User: The target is a rubredoxin from Arcobacteraceae, possibly just one domain of it: MLDFILIDVREMMEYKMSHIVGTDAIVPTSNFYAEIEKFNDKKEEPIIVYCLSGSRSYQVQHAMKSLGFKQVGNLQYGTMSFSGKTEQG
The starting design is a 94-residue minibinder: DEESELYERIMEELVDEFEEFVRRQGGRLEDVIEFLSFGEVSDEEREREIEEFEELIREFLRERGIEVSPEEFKRLAGEFEFAILNRLRRRRQQ

Predicted structure:
């Protein structure tokens, strides 16, 4: 059973223009190491990261595992194919 | 907007059928997403995870007699990935 934290790893402007309803946090790749520190108490929690195409978030997935996060998943198709609900802000 | 709501409903019904297809194969949607999203992190494994997910969808579509273009298929795969994740999150909240 998956209960996961959903993190947008695009840039803040991309997030504010549109992001998936249900996104729990924004951690921009441009400032990743500083921003990811707020999740240091959640390294055992399942986390899924996403970006536009899955490419940036794939690199973030690798980086988070190197930082000791135990269960990091990637949304392989990103938001590019997504037609579901999004929100702004 | 009415089209978006109809599309979303159609996708939910299609994912219902896909979940039953997966059950008939002895699996669960949770297993599919864990394999696709939480697999080993390497270029080769990522490509394998994606290919296996897509092959499962192709088998499902073939069983249903549904034909799609390569472009439509990639879009559908992304829609399935997201719809499955949302379904599993909603189940957790209940």
């Amino acid at each position: 059973m998956l209960d996961f934290i959903l993190i947008d790893v695009r840039e803040m402007m991309e997030y504010k223009m549109s992001h998936i309803v249900g996104t729990d946090a924004i951690v921009p790749t441009s400032n990743f190491y500083a921003e990811i520190e707020k999740f240091n108490d959640k390294k055992e929690e399942p986390i899924i990261v996403y970006c536009l195409s899955g490419s940036r978030s794939y690199q973030v997935q690798h980086a988070m595992k190197s930082l000791g996060f135990k269960q990091v998943g990637n949304l392989q198709y990103g938001t590019m194919s997504f037609s579901g609900k999004t929100e702004q802000g | 907007d009415e089209e978006s709501e109809l599309y979303e409903r159609i996708m939910e019904e299609l994912v219902d059928e896909f979940e039953e297809f997966v059950r008939r194969q002895g699996g669960r949607l949770e297993d599919v997403i864990e394999f696709l999203s939480f697999g080993e992190v390497s270029d080769e494994e990522r490509e394998r995870e994606i290919e296996e997910f897509e092959e499962l969808i192709r088998e499902f579509l073939r069983e249903r007699g549904i034909e799609v273009s390569p472009e439509e298929f990639k879009r559908l795969a992304g829609e399935f990935e997201f719809a499955i994740l949302n379904r599993l999150r909603r189940r957790r909240q209940q």
Where do they meet?

Model: The binder covers the target's strand residues Ile48 and Val72 to Asn74, the loop from Leu75 to Lys85, a helix bearing Tyr58, and the N-terminal region. All structures and effects here come from computation, not from experiment.

User: What does p.Phe38Tyr do? In the binder's second helix, Phe38 lies against target Pro46 to Ile48 and Gln71 to Gly73.

Model: Computed binding goes down. Tyrosine reaches target Met1 but leaves Pro46 and Ile47, and binder Ser37 loses a hydrogen bond to target Asn74. The added hydroxyl probably fits this largely nonpolar patch poorly.

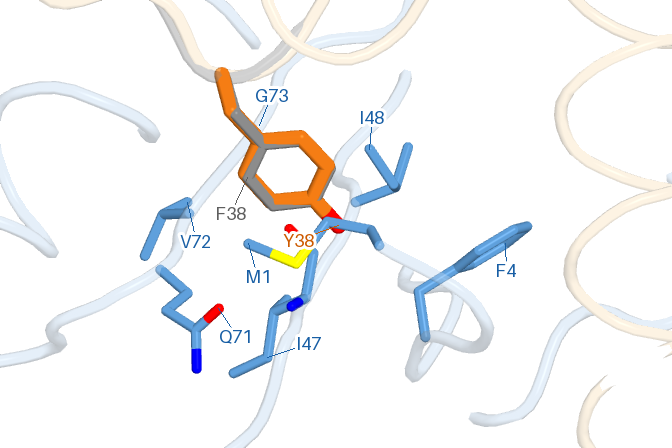
The p.Phe38Tyr site near target Ile48 and Gln71 to Gly73, with the old side chain gray, the new one orange and target residues blue. Dashes in these pictures mark polar contacts in a single prediction; the text counts only contacts that most of the models share.

User: Binder Asp43, in the third helix, hydrogen-bonds to target Tyr58 through both backbone and side chain. What about p.Asp43Lys?

Model: The variant ranks about level with the parent sequence, which is retained. Lysine keeps only the backbone bond, suggesting that the acidic side chain contributes little.

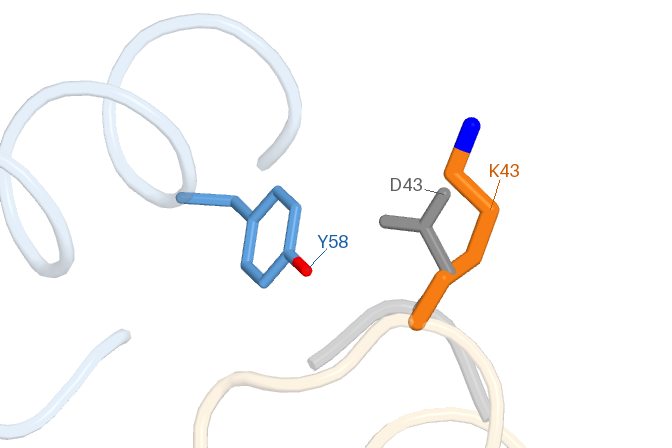
The p.Asp43Lys substitution beside target Tyr58.

User: And p.Val41Phe? This binder loop residue rests against target Tyr58, Gln61, His62 and Lys65.

Model: Predicted binding is essentially unchanged, so valine stays. Phenylalanine gives up those contacts and makes a backbone hydrogen bond to target Tyr58. Close packing against this helix seems dispensable.

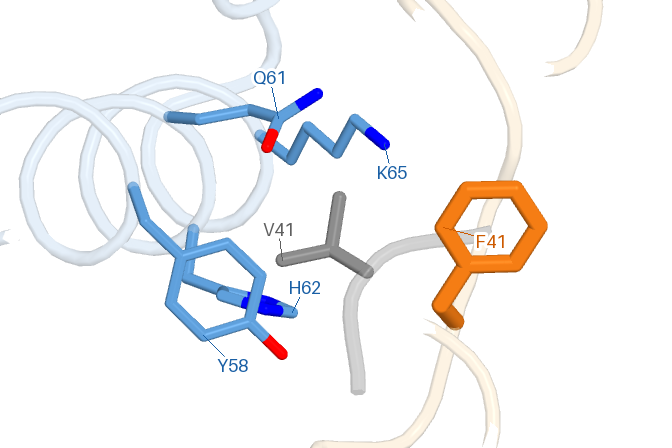
The p.Val41Phe substitution with target Tyr58, Gln61, His62 and Lys65.

User: Ile50, in the binder's third helix, touches target Gln76. How does p.Ile50Arg fare?

Model: The modelled interaction gets weaker. Arginine lies against target Tyr77 instead, and binder Ser37 loses a hydrogen bond to target Asn74. A long, charged side chain may cover Gln76 less well than compact isoleucine.

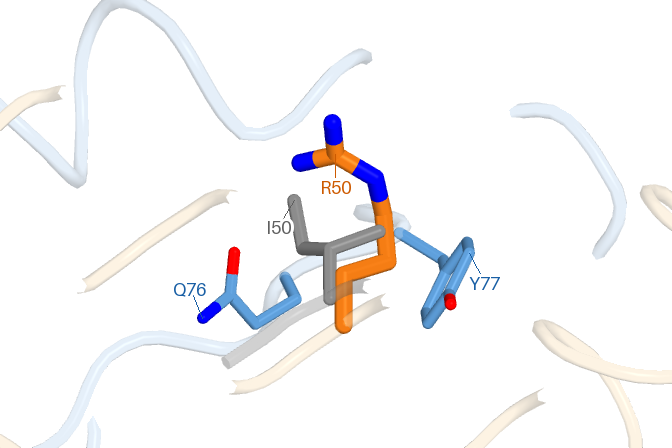
The p.Ile50Arg substitution near target Gln76 and Tyr77.

User: Binder Glu81, in the fourth helix, lies along target Leu75 to Tyr77 and hydrogen-bonds to the backbone of Gln76 and Tyr77. What happens with p.Glu81Leu?

Model: It ranks far lower. The complex can no longer be modelled reliably, so leucine's contacts are unknown. The carboxylate likely anchors the binder by accepting bonds from the loop's backbone NH groups, which leucine's side chain cannot do.

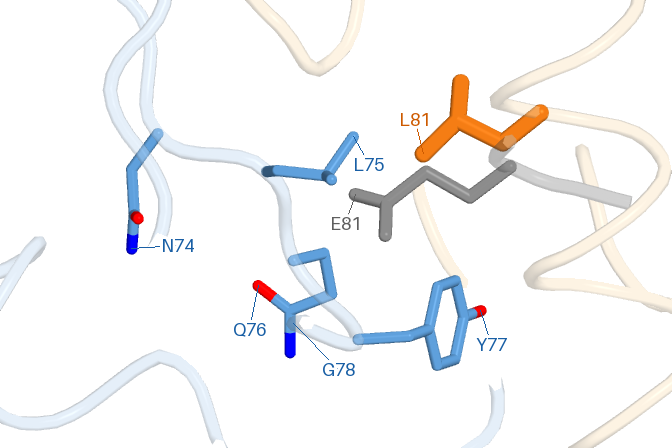
The p.Glu81Leu substitution beside target Asn74 to Gly78.

User: What about p.Ser37Pro? Ser37, in the binder's second helix, hydrogen-bonds to target Gln61 and Asn74, including a backbone-to-backbone bond with Asn74.

Model: This variant is predicted to bind more weakly. Proline only grazes target Gln61, Val72 and Gly73, and binder Arg46 loses its bond to target Gly54. Proline has no backbone NH and constrains the chain, which probably disrupts the pairing with Asn74.

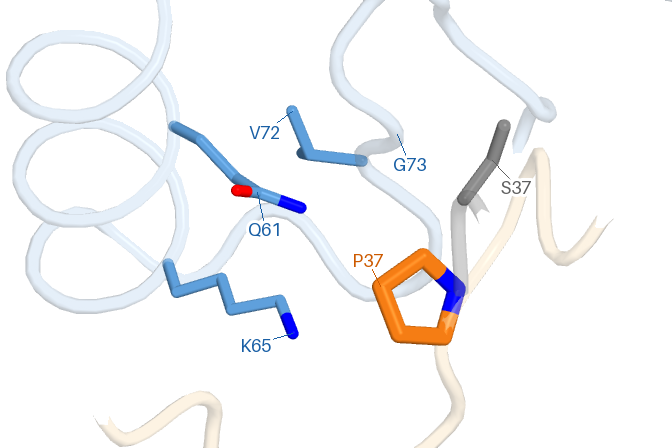
The p.Ser37Pro substitution, with the old binder laid onto the new pose, near target Gln61, Lys65, Val72 and Gly73.

User: And p.Ser37Val, replacing that same serine next to target Gln61 and Asn74?

Model: Computed binding goes up, and this becomes the parent sequence. Valine drops serine's other hydrogen bonds but keeps the backbone pairing with target Asn74 and settles against Ile48 and Gly73. A small branched side chain may fill the space better while leaving the backbone free to bond.

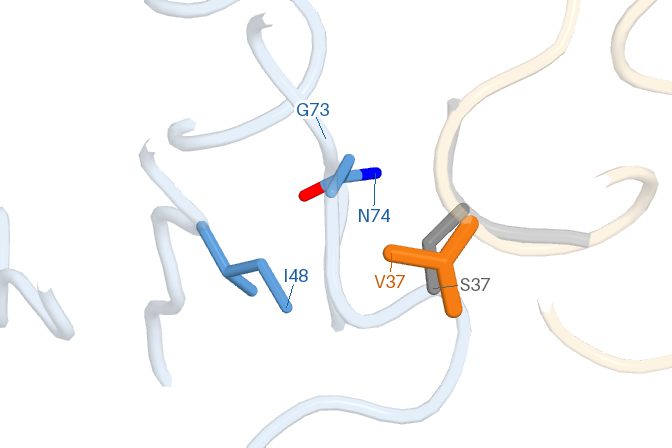
The p.Ser37Val substitution with target Ile48, Gly73 and Asn74.

User: At the end of the binder's fourth helix, Arg92 touches target Met1 and forms a salt bridge with Asp3. What does p.Arg92Ala do?

Model: The modelled interaction gets stronger, so the substitution is carried forward. Alanine nestles against target Met1, Leu2 and Asp3, while binder Arg89 takes over the salt bridge and gains a backbone bond with target Leu2. Removing the bulky arginine plausibly lets the target's N-terminus come closer.

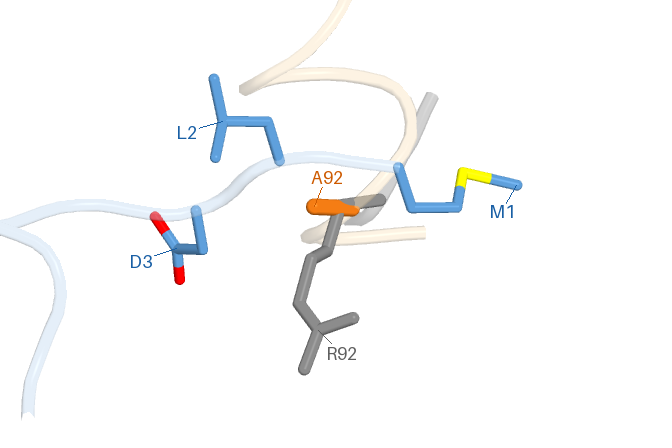
The p.Arg92Ala substitution beside target Met1, Leu2 and Asp3.

User: Binder Phe53, in the third helix, rests on target Tyr77. How about p.Phe53Leu?

Model: It is predicted to bind much worse. Leucine makes no consistent contact with the target, and binder Val41 slips off target Tyr58, Gln61 and His62. Leucine probably lacks the reach and flat face needed to meet the tyrosine ring.

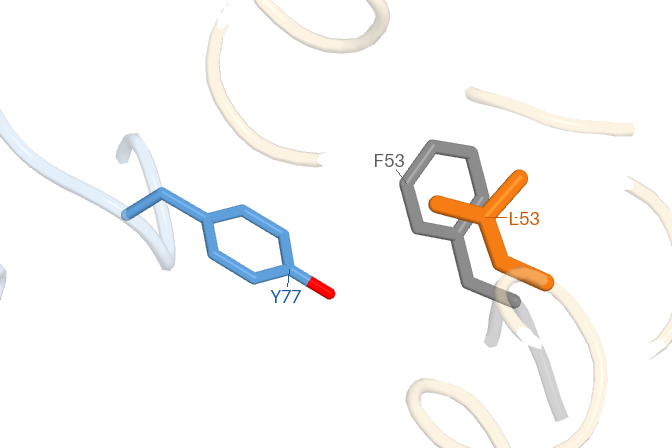
The p.Phe53Leu substitution near target Tyr77.

User: The binder's Phe82, in the fourth helix, contacts target Ile20 and the target's own Phe82. What comes of p.Phe82Ile?

Model: This one ranks higher and becomes the parent sequence. Isoleucine keeps target Phe82 and trades Ile20 for Leu75. Binder Glu79 now touches target Phe82 too, and binder Glu8 bonds to the backbone of target Lys85. The smaller hydrophobic residue may let the helix seat more snugly.

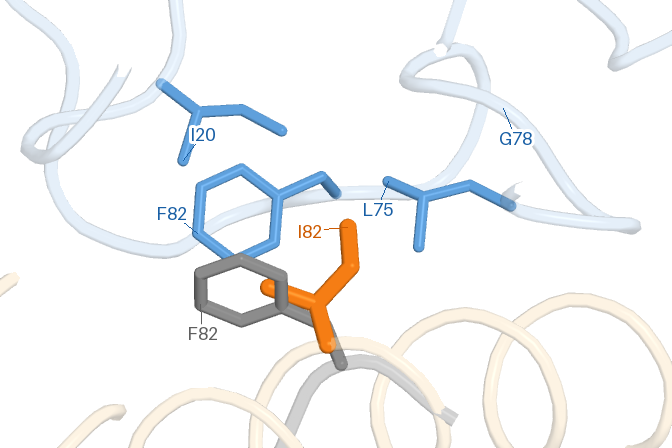
The p.Phe82Ile substitution among target Ile20, Leu75, Gly78 and Phe82.

User: What about p.Leu85Val + p.Leu88Phe? In that same binder helix, Leu85 contacts target Phe4 and Ile48, while Leu88 just brushes target Leu2.

Model: The pair is predicted to bind more tightly, and both join the parent sequence. Val85 keeps only target Phe4, while Phe88 and binder Glu34 meet target Met1. Better coverage of that methionine may help, but neither substitution can be credited separately.

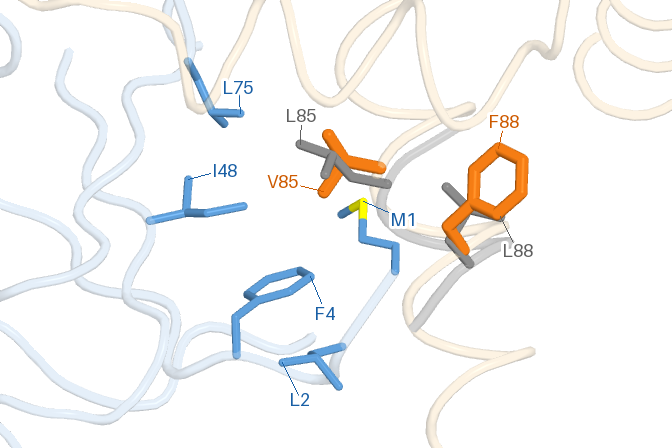
The p.Leu85Val + p.Leu88Phe substitutions with target Met1, Leu2, Phe4, Ile48 and Leu75.

User: Arg46, in the binder's third helix, lies against target Tyr58 and hydrogen-bonds to Gln76 and the Gly54 backbone. What does p.Arg46Trp do?

Model: Computed binding goes down sharply. Tryptophan still touches target Tyr58 and bonds to Gln76, but the Gly54 bond disappears, as does one from binder Glu49 to target Gln76. A rigid ring probably cannot reproduce arginine's reach across this polar network.

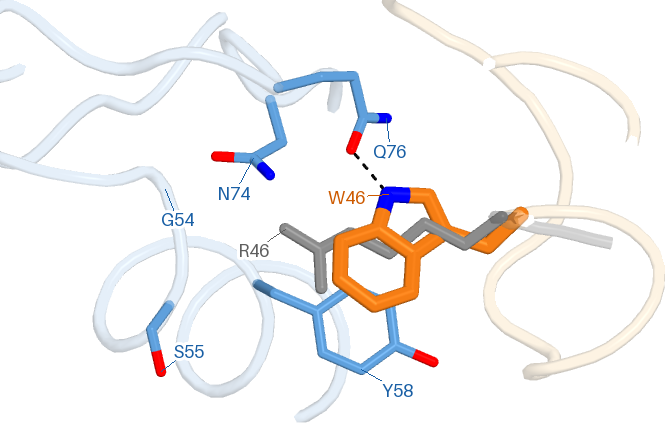
The p.Arg46Trp substitution near target Gly54, Tyr58 and Gln76.

User: And p.Val68Pro, at a binder loop position with no regular target contact?

Model: The ranking hardly moves, and valine is kept. Proline also stays clear of the target, and the loop apparently accommodates it.

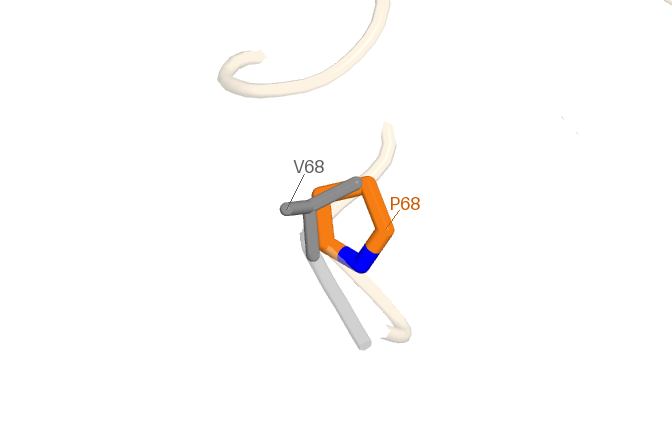
The p.Val68Pro substitution, with no target residue close enough to be drawn.

User: Binder Val37 touches target Ile48 and Gly73 and pairs with the Asn74 backbone. How does p.Val37Thr compare?

Model: It is predicted to bind about as well, so the parent sequence stands. Threonine keeps the backbone pairing but leans on target Asn74 instead of Ile48 and Gly73. The branched shape it shares with valine may matter more than those particular contacts.

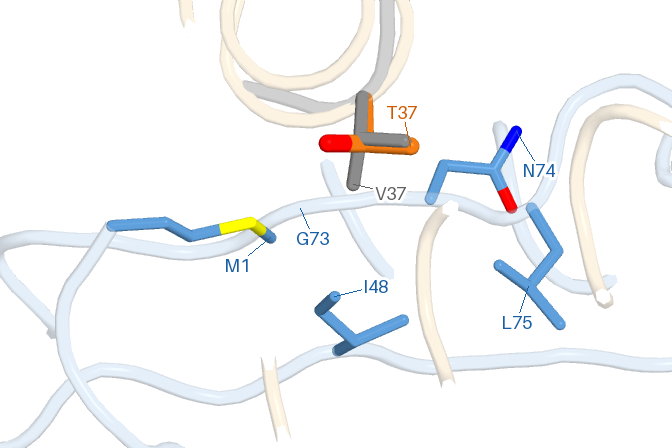
The p.Val37Thr substitution with target Ile48, Gly73 and Asn74.

User: Binder Phe38 now lies against target Ile48 and Gln71 to Gly73. What happens with p.Phe38Lys?

Model: The modelled interaction gets much weaker. Lysine only skims target Pro46, Gln71 and Gly73, and binder Val37 loses its contacts with target Ile48 and Gly73. Taken with the tyrosine variant, this suggests the patch favors a fully nonpolar ring.

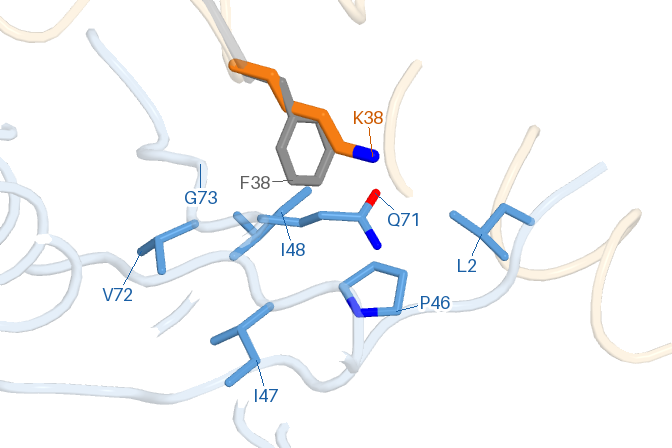
The p.Phe38Lys substitution near target Pro46 to Ile48 and Gln71 to Gly73.

User: What about p.Glu34Met + p.Glu79Thr? Binder Glu34, in the second helix, touches target Met1. Binder Glu79 lies against target Phe82 and Ser83, bonding to the serine's backbone and side chain.

Model: The combination ranks lower. Met34 still touches target Met1, but Thr79 keeps only the bond to the Ser83 backbone. Bonds from binder Glu8 to the target Lys85 backbone and from binder Glu49 to target Gln76 also go, though Glu8 gains a salt bridge with Lys85. Threonine's shorter reach could be responsible, but the two effects cannot be separated.

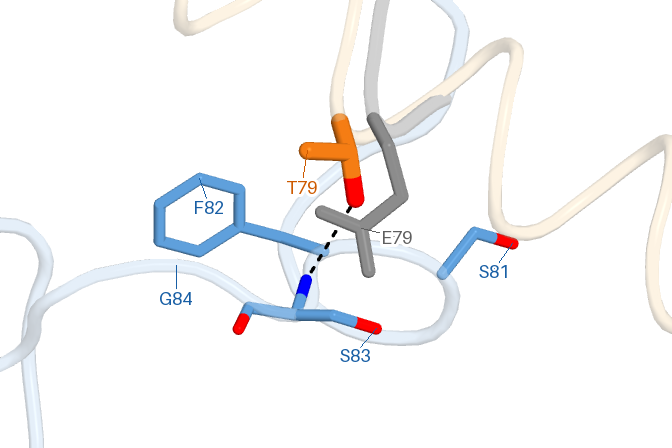
The p.Glu79Thr substitution beside target Ser81 to Gly84.

User: Which design comes out best overall?

Model: The one carrying p.Ser37Val + p.Phe82Ile + p.Leu85Val + p.Leu88Phe + p.Arg92Ala. It ranks far higher than the starting design, and its interface is predicted with confidence.
Its sequence is: DEESELYERIMEELVDEFEEFVRRQGGRLEDVIEFLVFGEVSDEEREREIEEFEELIREFLRERGIEVSPEEFKRLAGEFEIAIVNRFRRRAQQ

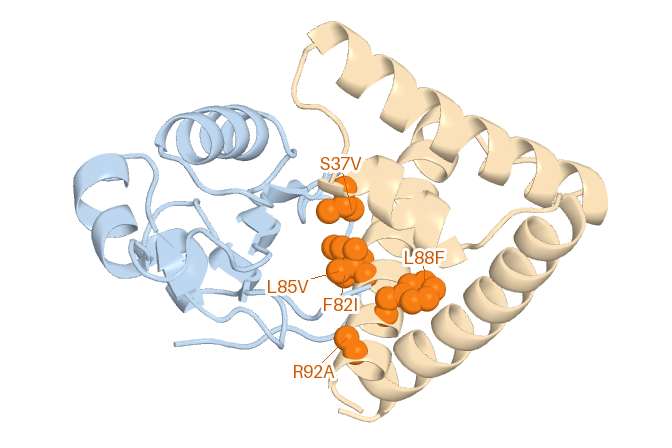
The whole final complex, with the target pale blue, the binder pale orange and side chains that differ from the start as orange spheres.

User: So what does this target want from a binder?

Model: The predictions favor keeping four binder anchors. Glu81 offers a carboxylate to the backbone of target Gln76 and Tyr77, and Phe53 sets a ring against target Tyr77. Arg46 links target Gly54, Tyr58 and Gln76, while Phe38 covers the target's strands around Ile48 and Gly73.

They also favor valine or threonine at binder position 37, with its backbone paired to target Asn74, and isoleucine at 50 and 82. Near the target's N-terminus, they prefer alanine at binder position 92, with Arg89 meeting the target's aspartates, and Val85 together with Phe88. Binder positions 41, 43 and 68 tolerate the substitutions tried.

In these models, the things to avoid are proline at binder position 37, a hydroxyl or positive charge at 38, arginine at 50, leucine at 53, the Met34 and Thr79 combination, and hydrophobic replacements for the polar anchors at 46 and 81.